Mutations in a minibinder designed against a Beijerinckia indica Aha1 family protein

The starting design is an 82-residue helical minibinder that lays its fourth helix across the target, with the end of its first helix and the following loop alongside. The target is an Activator of Hsp90 ATPase 1 family protein from Beijerinckia indica, possibly a single domain of it. All structures and binding outcomes described here are computed, not measured.

Target sequence: MTEETKPTRNIVAETDVPFPIEQVWRAITDSEYIALWFMKNDLKPEFGHKFTFRSRPIERWDGEFQCQVLDVEENQKISYTWKGGHQELKGFGHFIDTMAIWTLTPNADGSTHVRFEHEGFDMSEEMDGCFEAMSKGSQSILRTLNKMMPDFVEEWATTNS

Starting design: SKLEEAIREVLNQADIEDKKTQDKLVGILIELLKQFIKEQNGGGLGDDETDAIIKSMSFKQLKRKLHLTFNKFKFEIAQILN

Backbone model:
């Protein structure tokens, strides 16, 4: 814990997914399905696992985020570090060194509450564009997850798991 | 066409539901899909071979490949829309 740290701002996005928690957990921890609703990756829900999220290179940045899993509580929580970008890029692609946190909670009606937090964005004006883009993107990817969940569940129901 | 229909369904699921915005992206996504397929095959495919691969794909296969394509280039696409 550093007591002299600069203030930071965080992204919080939430949605209710009308599927059981185990199915939502699979969608957010299985790299094959994450690639469909979010980004190519090699995530495994294992403490200390190092992986990347990967997009096409943009100018001076290779398009990759370096990540490491910090917390895994099956069907409940996964968190990982999120480091990448280039300080000279404006908007998306500006350098960040943050942490992503996914928290799942079962609702009484059998649906799942999903909370996504992205923590540690600095307060500089240079970060404003990236923070705004990633805030909008975080809300959007939760809507995408929700829209794609029926396809995933249908696929899983027709294959041996 | 099957390809255009798959593109629009993928865009809807990717939270791009505005038809005017989709119209701007159809041609772009066709070209990005071709680029993605060429890269997966070592970059040695010509345009005719790439087109043949696309034509052979089922609707479900196209959607899956288009989701992967969209997410590979999602930030480049977002810059185009700004």
């Amino acid at each position: 814990m550093t007591e002299e740290t600069k203030p930071t701002r965080n992204i919080v996005a939430e949605t209710d997914v009308p599927f059981p928690i185990e199915q939502v957990w699979r969608a957010i921890t299985d790299s094959e399905y994450i690639a469909l609703w979010f980004m190519k990756n090699d995530l495994k829900p294992e403490f200390g696992h190092k992986f990347t999220f990967r997009s096409r290179p943009i100018e001076r940045w290779d398009g990759e985020f370096q990540c490491q899993v910090l917390d895994v509580e099956e069907n409940q929580k996964i968190s990982y570090t999120w480091k990448g970008g280039h300080q000279e890029l404006k908007g998306f692609g500006h350098f960040i060194d943050t942490m992503a946190i996914w928290t799942l909670t079962p609702n009484a009606d059998g649906s799942t509450h999903v909370r996504f937090e992205h923590e540690g964005f600095d307060m500089s004006e240079e970060m404003d564009g990236c923070f705004e883009a990633m805030s909008k993107g975080s809300q959007s990817i939760l809507r995408t997850l929700n829209k794609m969940m029926p396809d995933f569940v249908e696929e899983w129901a027709t294959t041996n798991s | 066409s099957k390809l255009e229909e798959a593109i629009r369904e993928v865009l809807n699921q990717a939270d791009i539901e505005d038809k005017k915005t989709q119209d701007k992206l159809v041609g772009i996504l066709i070209e990005l899909l071709k680029q993605f397929i060429k890269e997966q095959n070592g970059g040695g495919l010509g345009d005719d071979e790439t087109d043949a691969i696309i034509k052979s794909m089922s609707f479900k296969q196209l959607k899956r490949k288009l989701h992967l394509t969209f997410n590979k280039f999602k930030f480049e696409i977002a810059q185009i829309l700004n």

Binder residues N12, Q13, D15 and E17 meet the target helix running through S140, R143, K147 and D151. On binder helix 4, K63 and R64 pair with acidic target side chains, while H67, L68 and N71 cover the target's A35, L36 and F38. Further along, binder residues 72 to 76 reach target loops that include M39, R56 and F92. Each mutant is built on, and compared with, the best design so far, called the working design.

Mutant 1. Q40E alters a helix 2 residue with no steady target contact, and F73Y alters a helix 4 ring resting against target R56. With these mutations, predicted association improves greatly. E40 stays clear of the target and Y73 keeps the R56 contact, while binder K72 now leans on R56 and binder F75 reaches target I58. Tyrosine may suit the arginine better, or the added negative charge may help, but the two effects are not separated. Both mutations enter the working design.

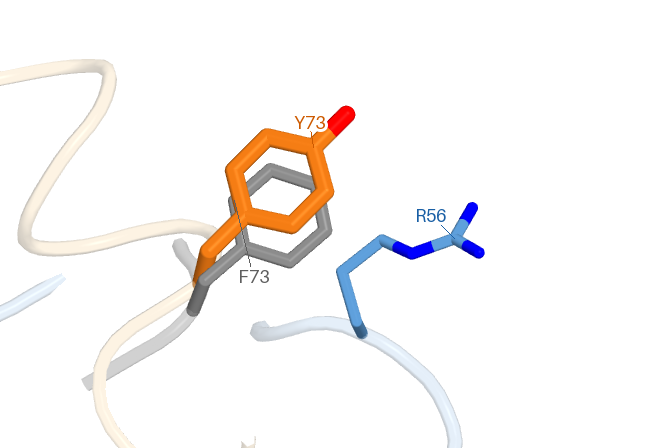
F73Y beside target R56, with the old side chain in gray, the new one in orange and target residues in blue. Only one of the repeated predictions is pictured each time, with dashes for its possible hydrogen bonds; the text goes by what most predictions agree on, which may be fewer bonds.

Mutant 2. K72Y replaces a helix 4 lysine lying against target R56. This mutant is predicted to outperform the working design. Y72 packs against target S55 and R56, with a backbone hydrogen bond to the latter. Binder F75 also reaches target W61, and binder K60 pairs with target E154. Removing a positive charge beside an arginine plausibly helps. K72Y is carried forward.

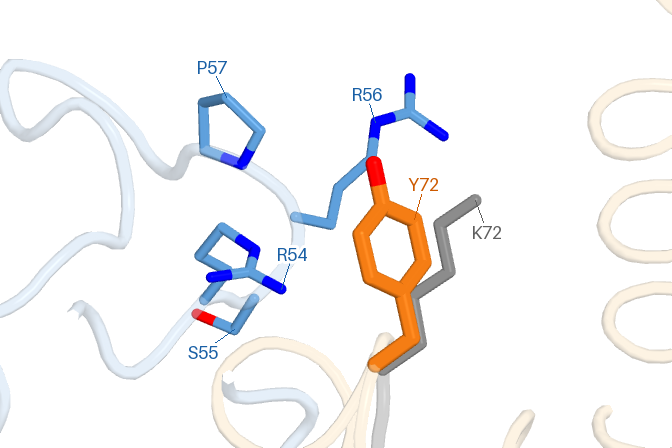
K72Y with target R54, S55, R56 and P57.

Mutant 3. Y72E exchanges the binder ring that covers target S55 and R56 for an acid. Computed affinity holds steady. E72 keeps the backbone bond to R56, adds a salt bridge to it and hydrogen-bonds to the S55 backbone. Ring and acid seem equally acceptable, suggesting that the lysine's departure mattered more than aromaticity. Y72 stays.

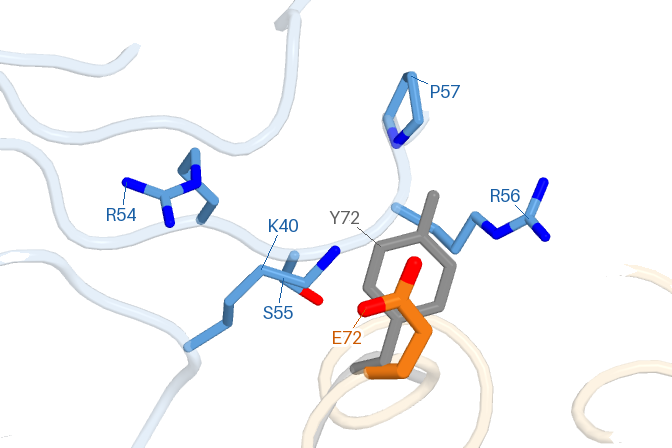
Y72E with target K40, R54, S55, R56 and P57.

Mutant 4. Q13M changes a helix 1 residue that hydrogen-bonds to target T144, K147 and D151 and touches M148, while Y73H changes the ring against target R56. Modelled association seems to hold. M13 keeps the backbone bond to T144 and packs against K147 and M148, and H73 still meets R56. Binder K60 and K63 lose their salt bridges. Nonpolar contact may offset the lost polar bonds. Neither mutation is adopted.

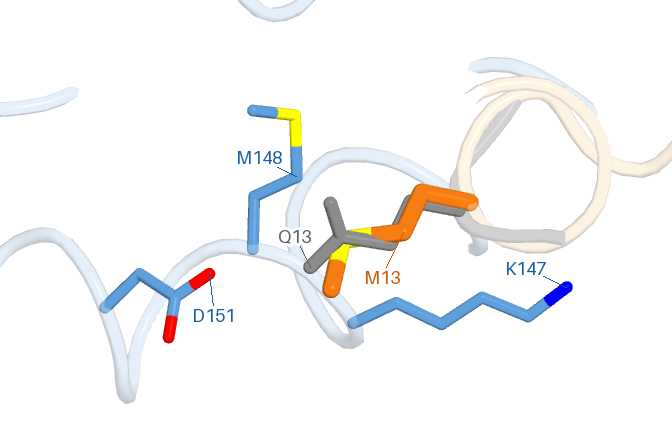
Q13M with target K147, M148 and D151.

Mutant 5. E17Q neutralizes a loop residue paired with target K147, and R64K shortens a helix 4 residue that bridges to target E32 and E155 and touches L36. The mutant matches the working design in predicted binding. Q17 only grazes K147, and K64 retains L36 and E155 but not E32. The lost ion pairs may be worth little because water competes for such charges. The working design is unchanged.

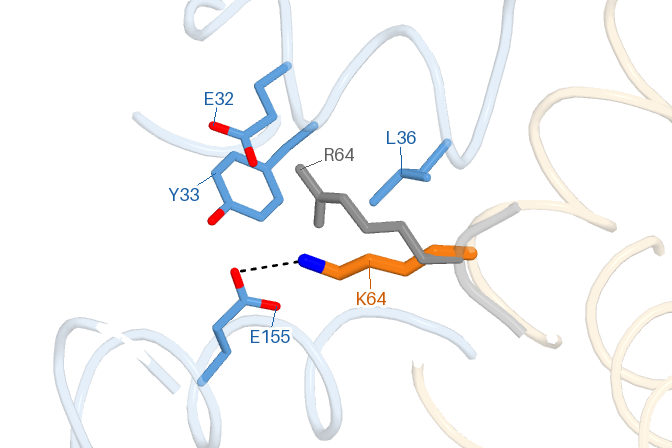
R64K with target E32, Y33, L36 and E155.

Mutant 6. E76W puts a large ring on helix 4 where glutamate now simply rests against target R56. Expected affinity stays level. W76 also rests on R56, and binder Q79 picks up target I58 and E59. The extra bulk apparently finds room without adding useful grip, and E76 remains.

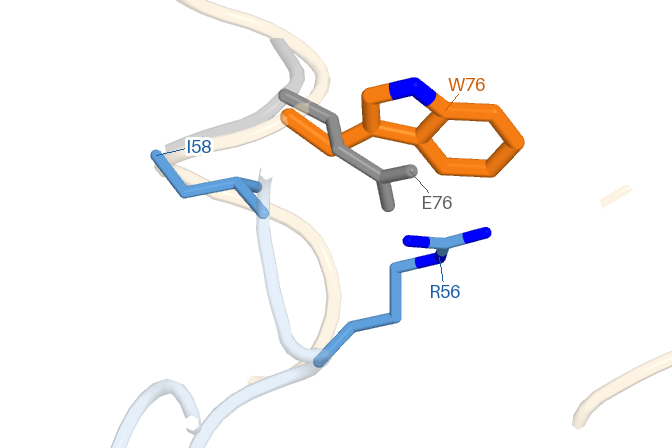
E76W with target R56 and I58.

Mutant 7. V26L enlarges a helix 2 residue that has no lasting contact with the target. Association appears unchanged in the prediction. L26 is likewise outside the interface, which probably explains the result. Binder K74 gains contact with target M39 and binder K60 loses its salt bridge. The mutation is not kept.

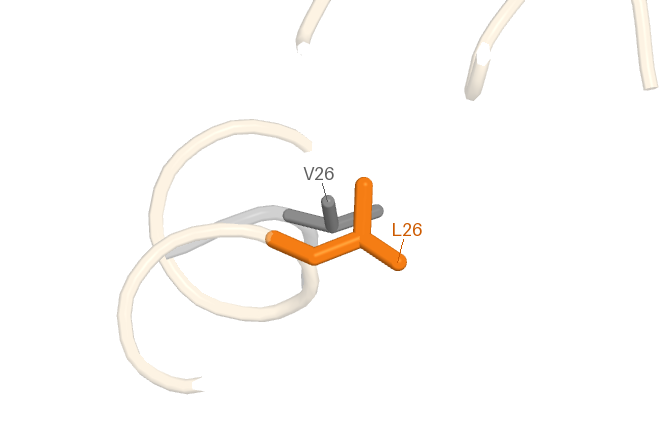
V26L, with no target residue near enough to draw.

Mutant 8. D15Y replaces a loop aspartate that hydrogen-bonds to target S140 and forms salt bridges with R143 and K147, while Q35W replaces a helix 2 residue that brushes target R56. This mutant is predicted to underperform the working design. Y15 lies against R143 and K147 without the polar bonds, W35 makes no steady contact, and the binder's K60 salt bridge disappears. Losing an acid between two basic residues is a plausible cause, although Q35W may contribute. Both are discarded.

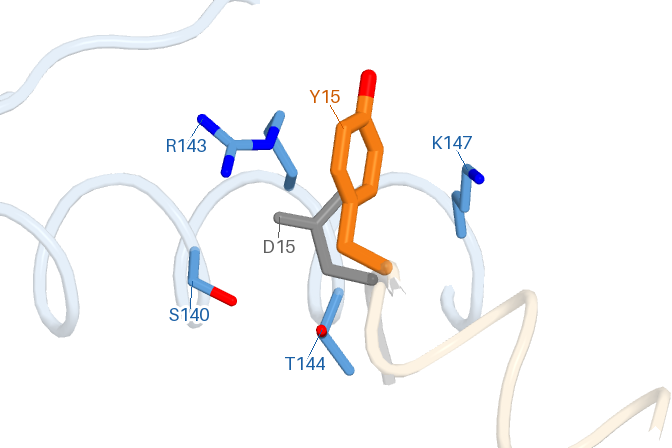
D15Y with target S140, R143, T144 and K147.

Mutant 9. Q13R places a positive charge at the binder position that hydrogen-bonds to target D151, and Y72E again removes the ring from target S55 and R56. Computed affinity is about the same. R13 forms a salt bridge with D151 as binder K63 loses its own, so one pairing may merely replace another. E72 keeps its backbone bond and packing with R56. Neither is carried forward.

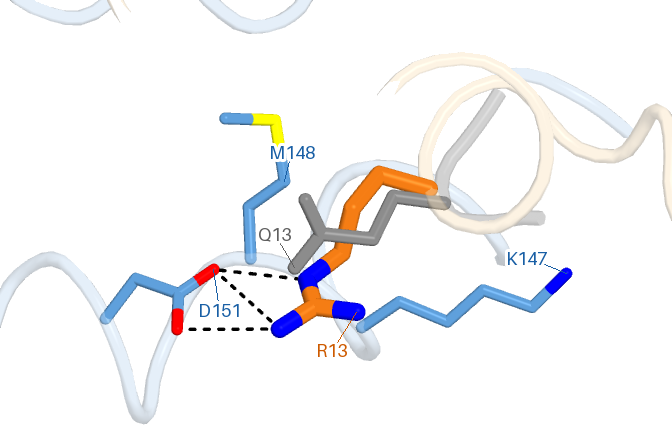
Q13R with target K147, M148 and D151.

Mutant 10. F75K substitutes lysine for the helix 4 phenylalanine nestled among target M39, S55, I58, W61 and F92. Predicted association deteriorates sharply. K75 finds no steady partner, and the binder adopts a different pose. A charged side chain is costly to bury in a largely hydrophobic pocket, so the ring probably anchors the interface. F75 is retained.

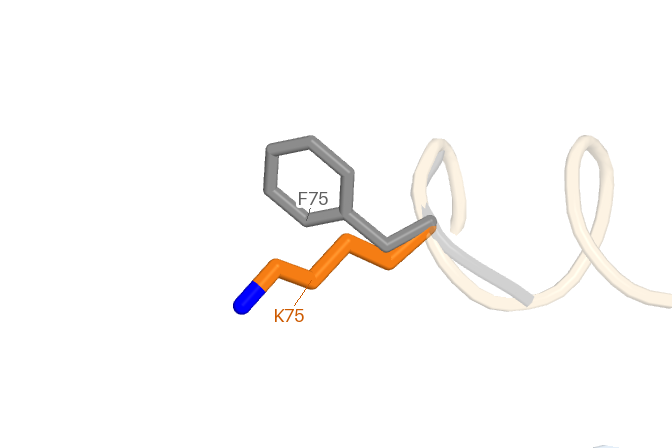
F75K, with the old binder laid onto the new pose and no target residue near enough to draw.

Mutant 11. N12S shortens a helix 1 residue whose backbone hydrogen-bonds to target K147. The mutant is on a par with the working design in modelled binding. S12 makes the same bond, as is reasonable for an interaction that does not use the side chain. N12 stays.

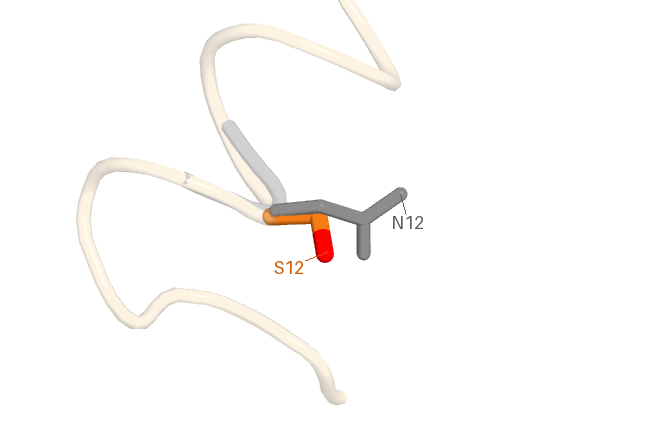
N12S, with no target residue near enough to draw.

Mutant 12. Q13E turns the binder amide that hydrogen-bonds to target D151 into an acid. Predicted affinity holds. E13 keeps only the backbone bond to target T144 and sits close to the like charge of D151. The contacts do not explain why this is tolerated, although the backbone bond survives in every variant at this position. The mutation is not adopted.

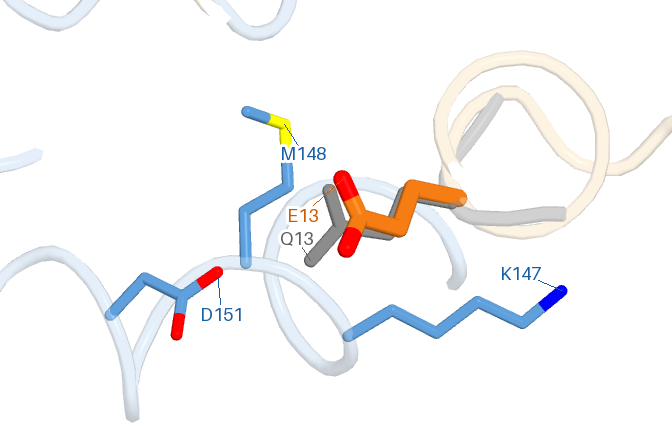
Q13E with target K147, M148 and D151.

Mutant 13. R64M removes the binder charge paired with target E32 and E155, and E76L removes the acid resting on target R56. Computed association seems to hold. M64 preserves the contact with target L36, while L76 only skims R56 and I58. Arginine, lysine and methionine can all lay an aliphatic stretch on L36, which may matter more than charge. The working design stands.

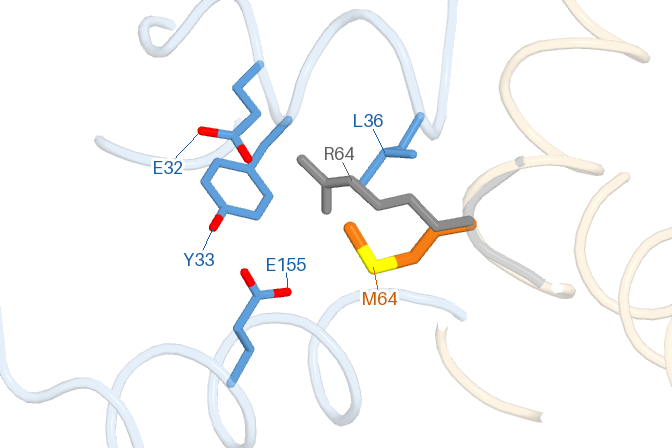
R64M with target E32, Y33, L36 and E155.

Mutant 14. E76R reverses the charge of the same binder residue next to target R56. This mutant is expected to bind about as well as the working design. R76 makes no steady target contact, so it presumably avoids the like charge, and position 76 appears to contribute little. E76 is kept.

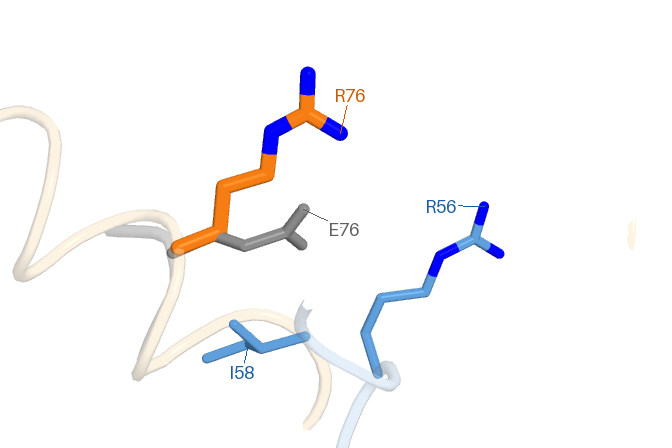
E76R with target R56 and I58.

Mutant 15. K63H replaces the helix 4 lysine that forms a salt bridge with target D151. Modelled affinity stays level. H63 scarcely reaches D151, binder Q13 loses its bond to the target K147 backbone, and binder H67 gains one to the target L36 backbone. This ion pair, too, seems dispensable. K63 remains.

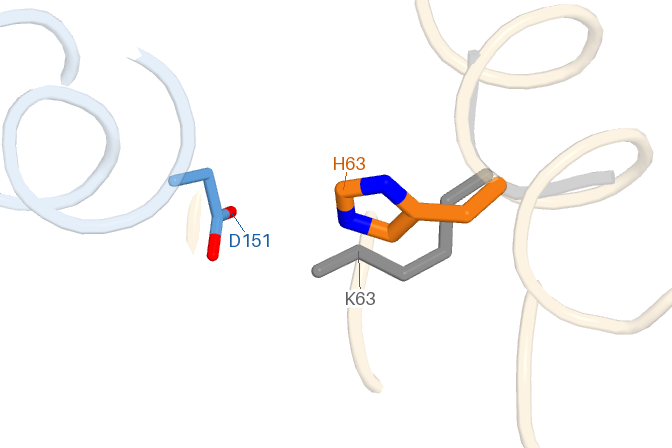
K63H with target D151.

Mutant 16. Y72E, at the binder position against target S55 and R56, is combined with Q79M, at a helix 4 position just touching target I58. Predicted association is essentially unchanged. E72 hydrogen-bonds to both S55 and R56 through backbone contacts, and M79 packs against I58. That added contact may be too peripheral to matter. Neither mutation is kept.

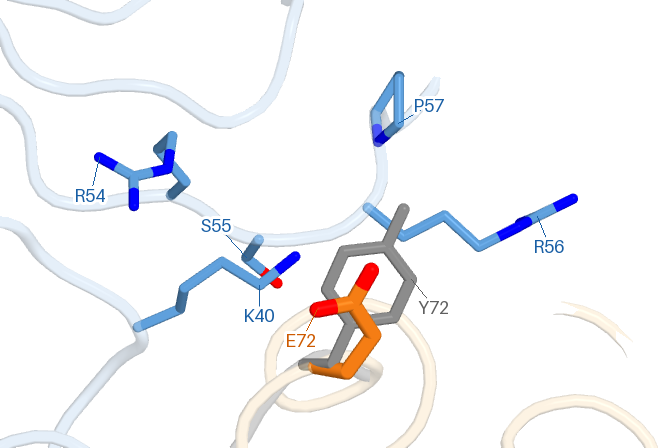
Y72E with target K40, R54, S55, R56 and P57.

The best design overall is mutant 2, carrying Q40E, K72Y and F73Y. It is predicted to bind far better than the starting design, and its interface is modelled with confidence.

Final design: SKLEEAIREVLNQADIEDKKTQDKLVGILIELLKQFIKEENGGGLGDDETDAIIKSMSFKQLKRKLHLTFNYYKFEIAQILN

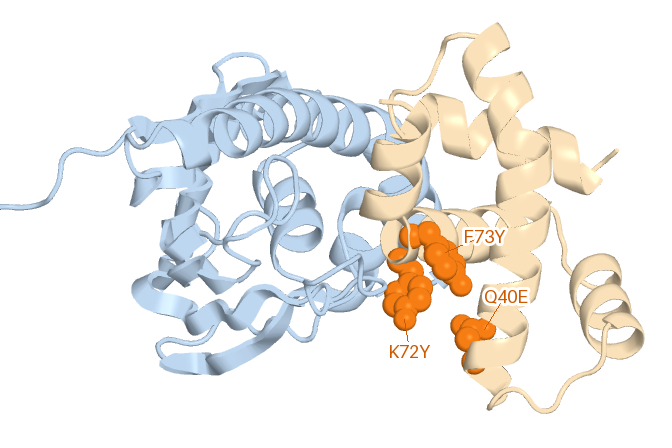
The final complex, with the target in pale blue, the binder in pale orange and side chains that differ from the start as orange spheres.

The predictions favor, above all, a hydrophobic ring at binder position 75, filling the target pocket formed by M39, I58, W61 and F92. Beside target R56, they favor tyrosine or glutamate over lysine at binder position 72, and support tyrosine at 73, although its benefit is not separated from Q40E and histidine also appears acceptable. An acid at binder position 15, facing target R143 and K147, is probably worth preserving. Binder H67, L68, N71 and K74 hold the target stretch from A35 to F38, but their side-chain preferences are untested. Binder positions 12, 13, 17, 63, 64, 76 and 79 tolerate the substitutions tried without predicted gain. The changes to avoid are lysine in the pocket, lysine at position 72, and bulky aromatics at 15 and 35 together.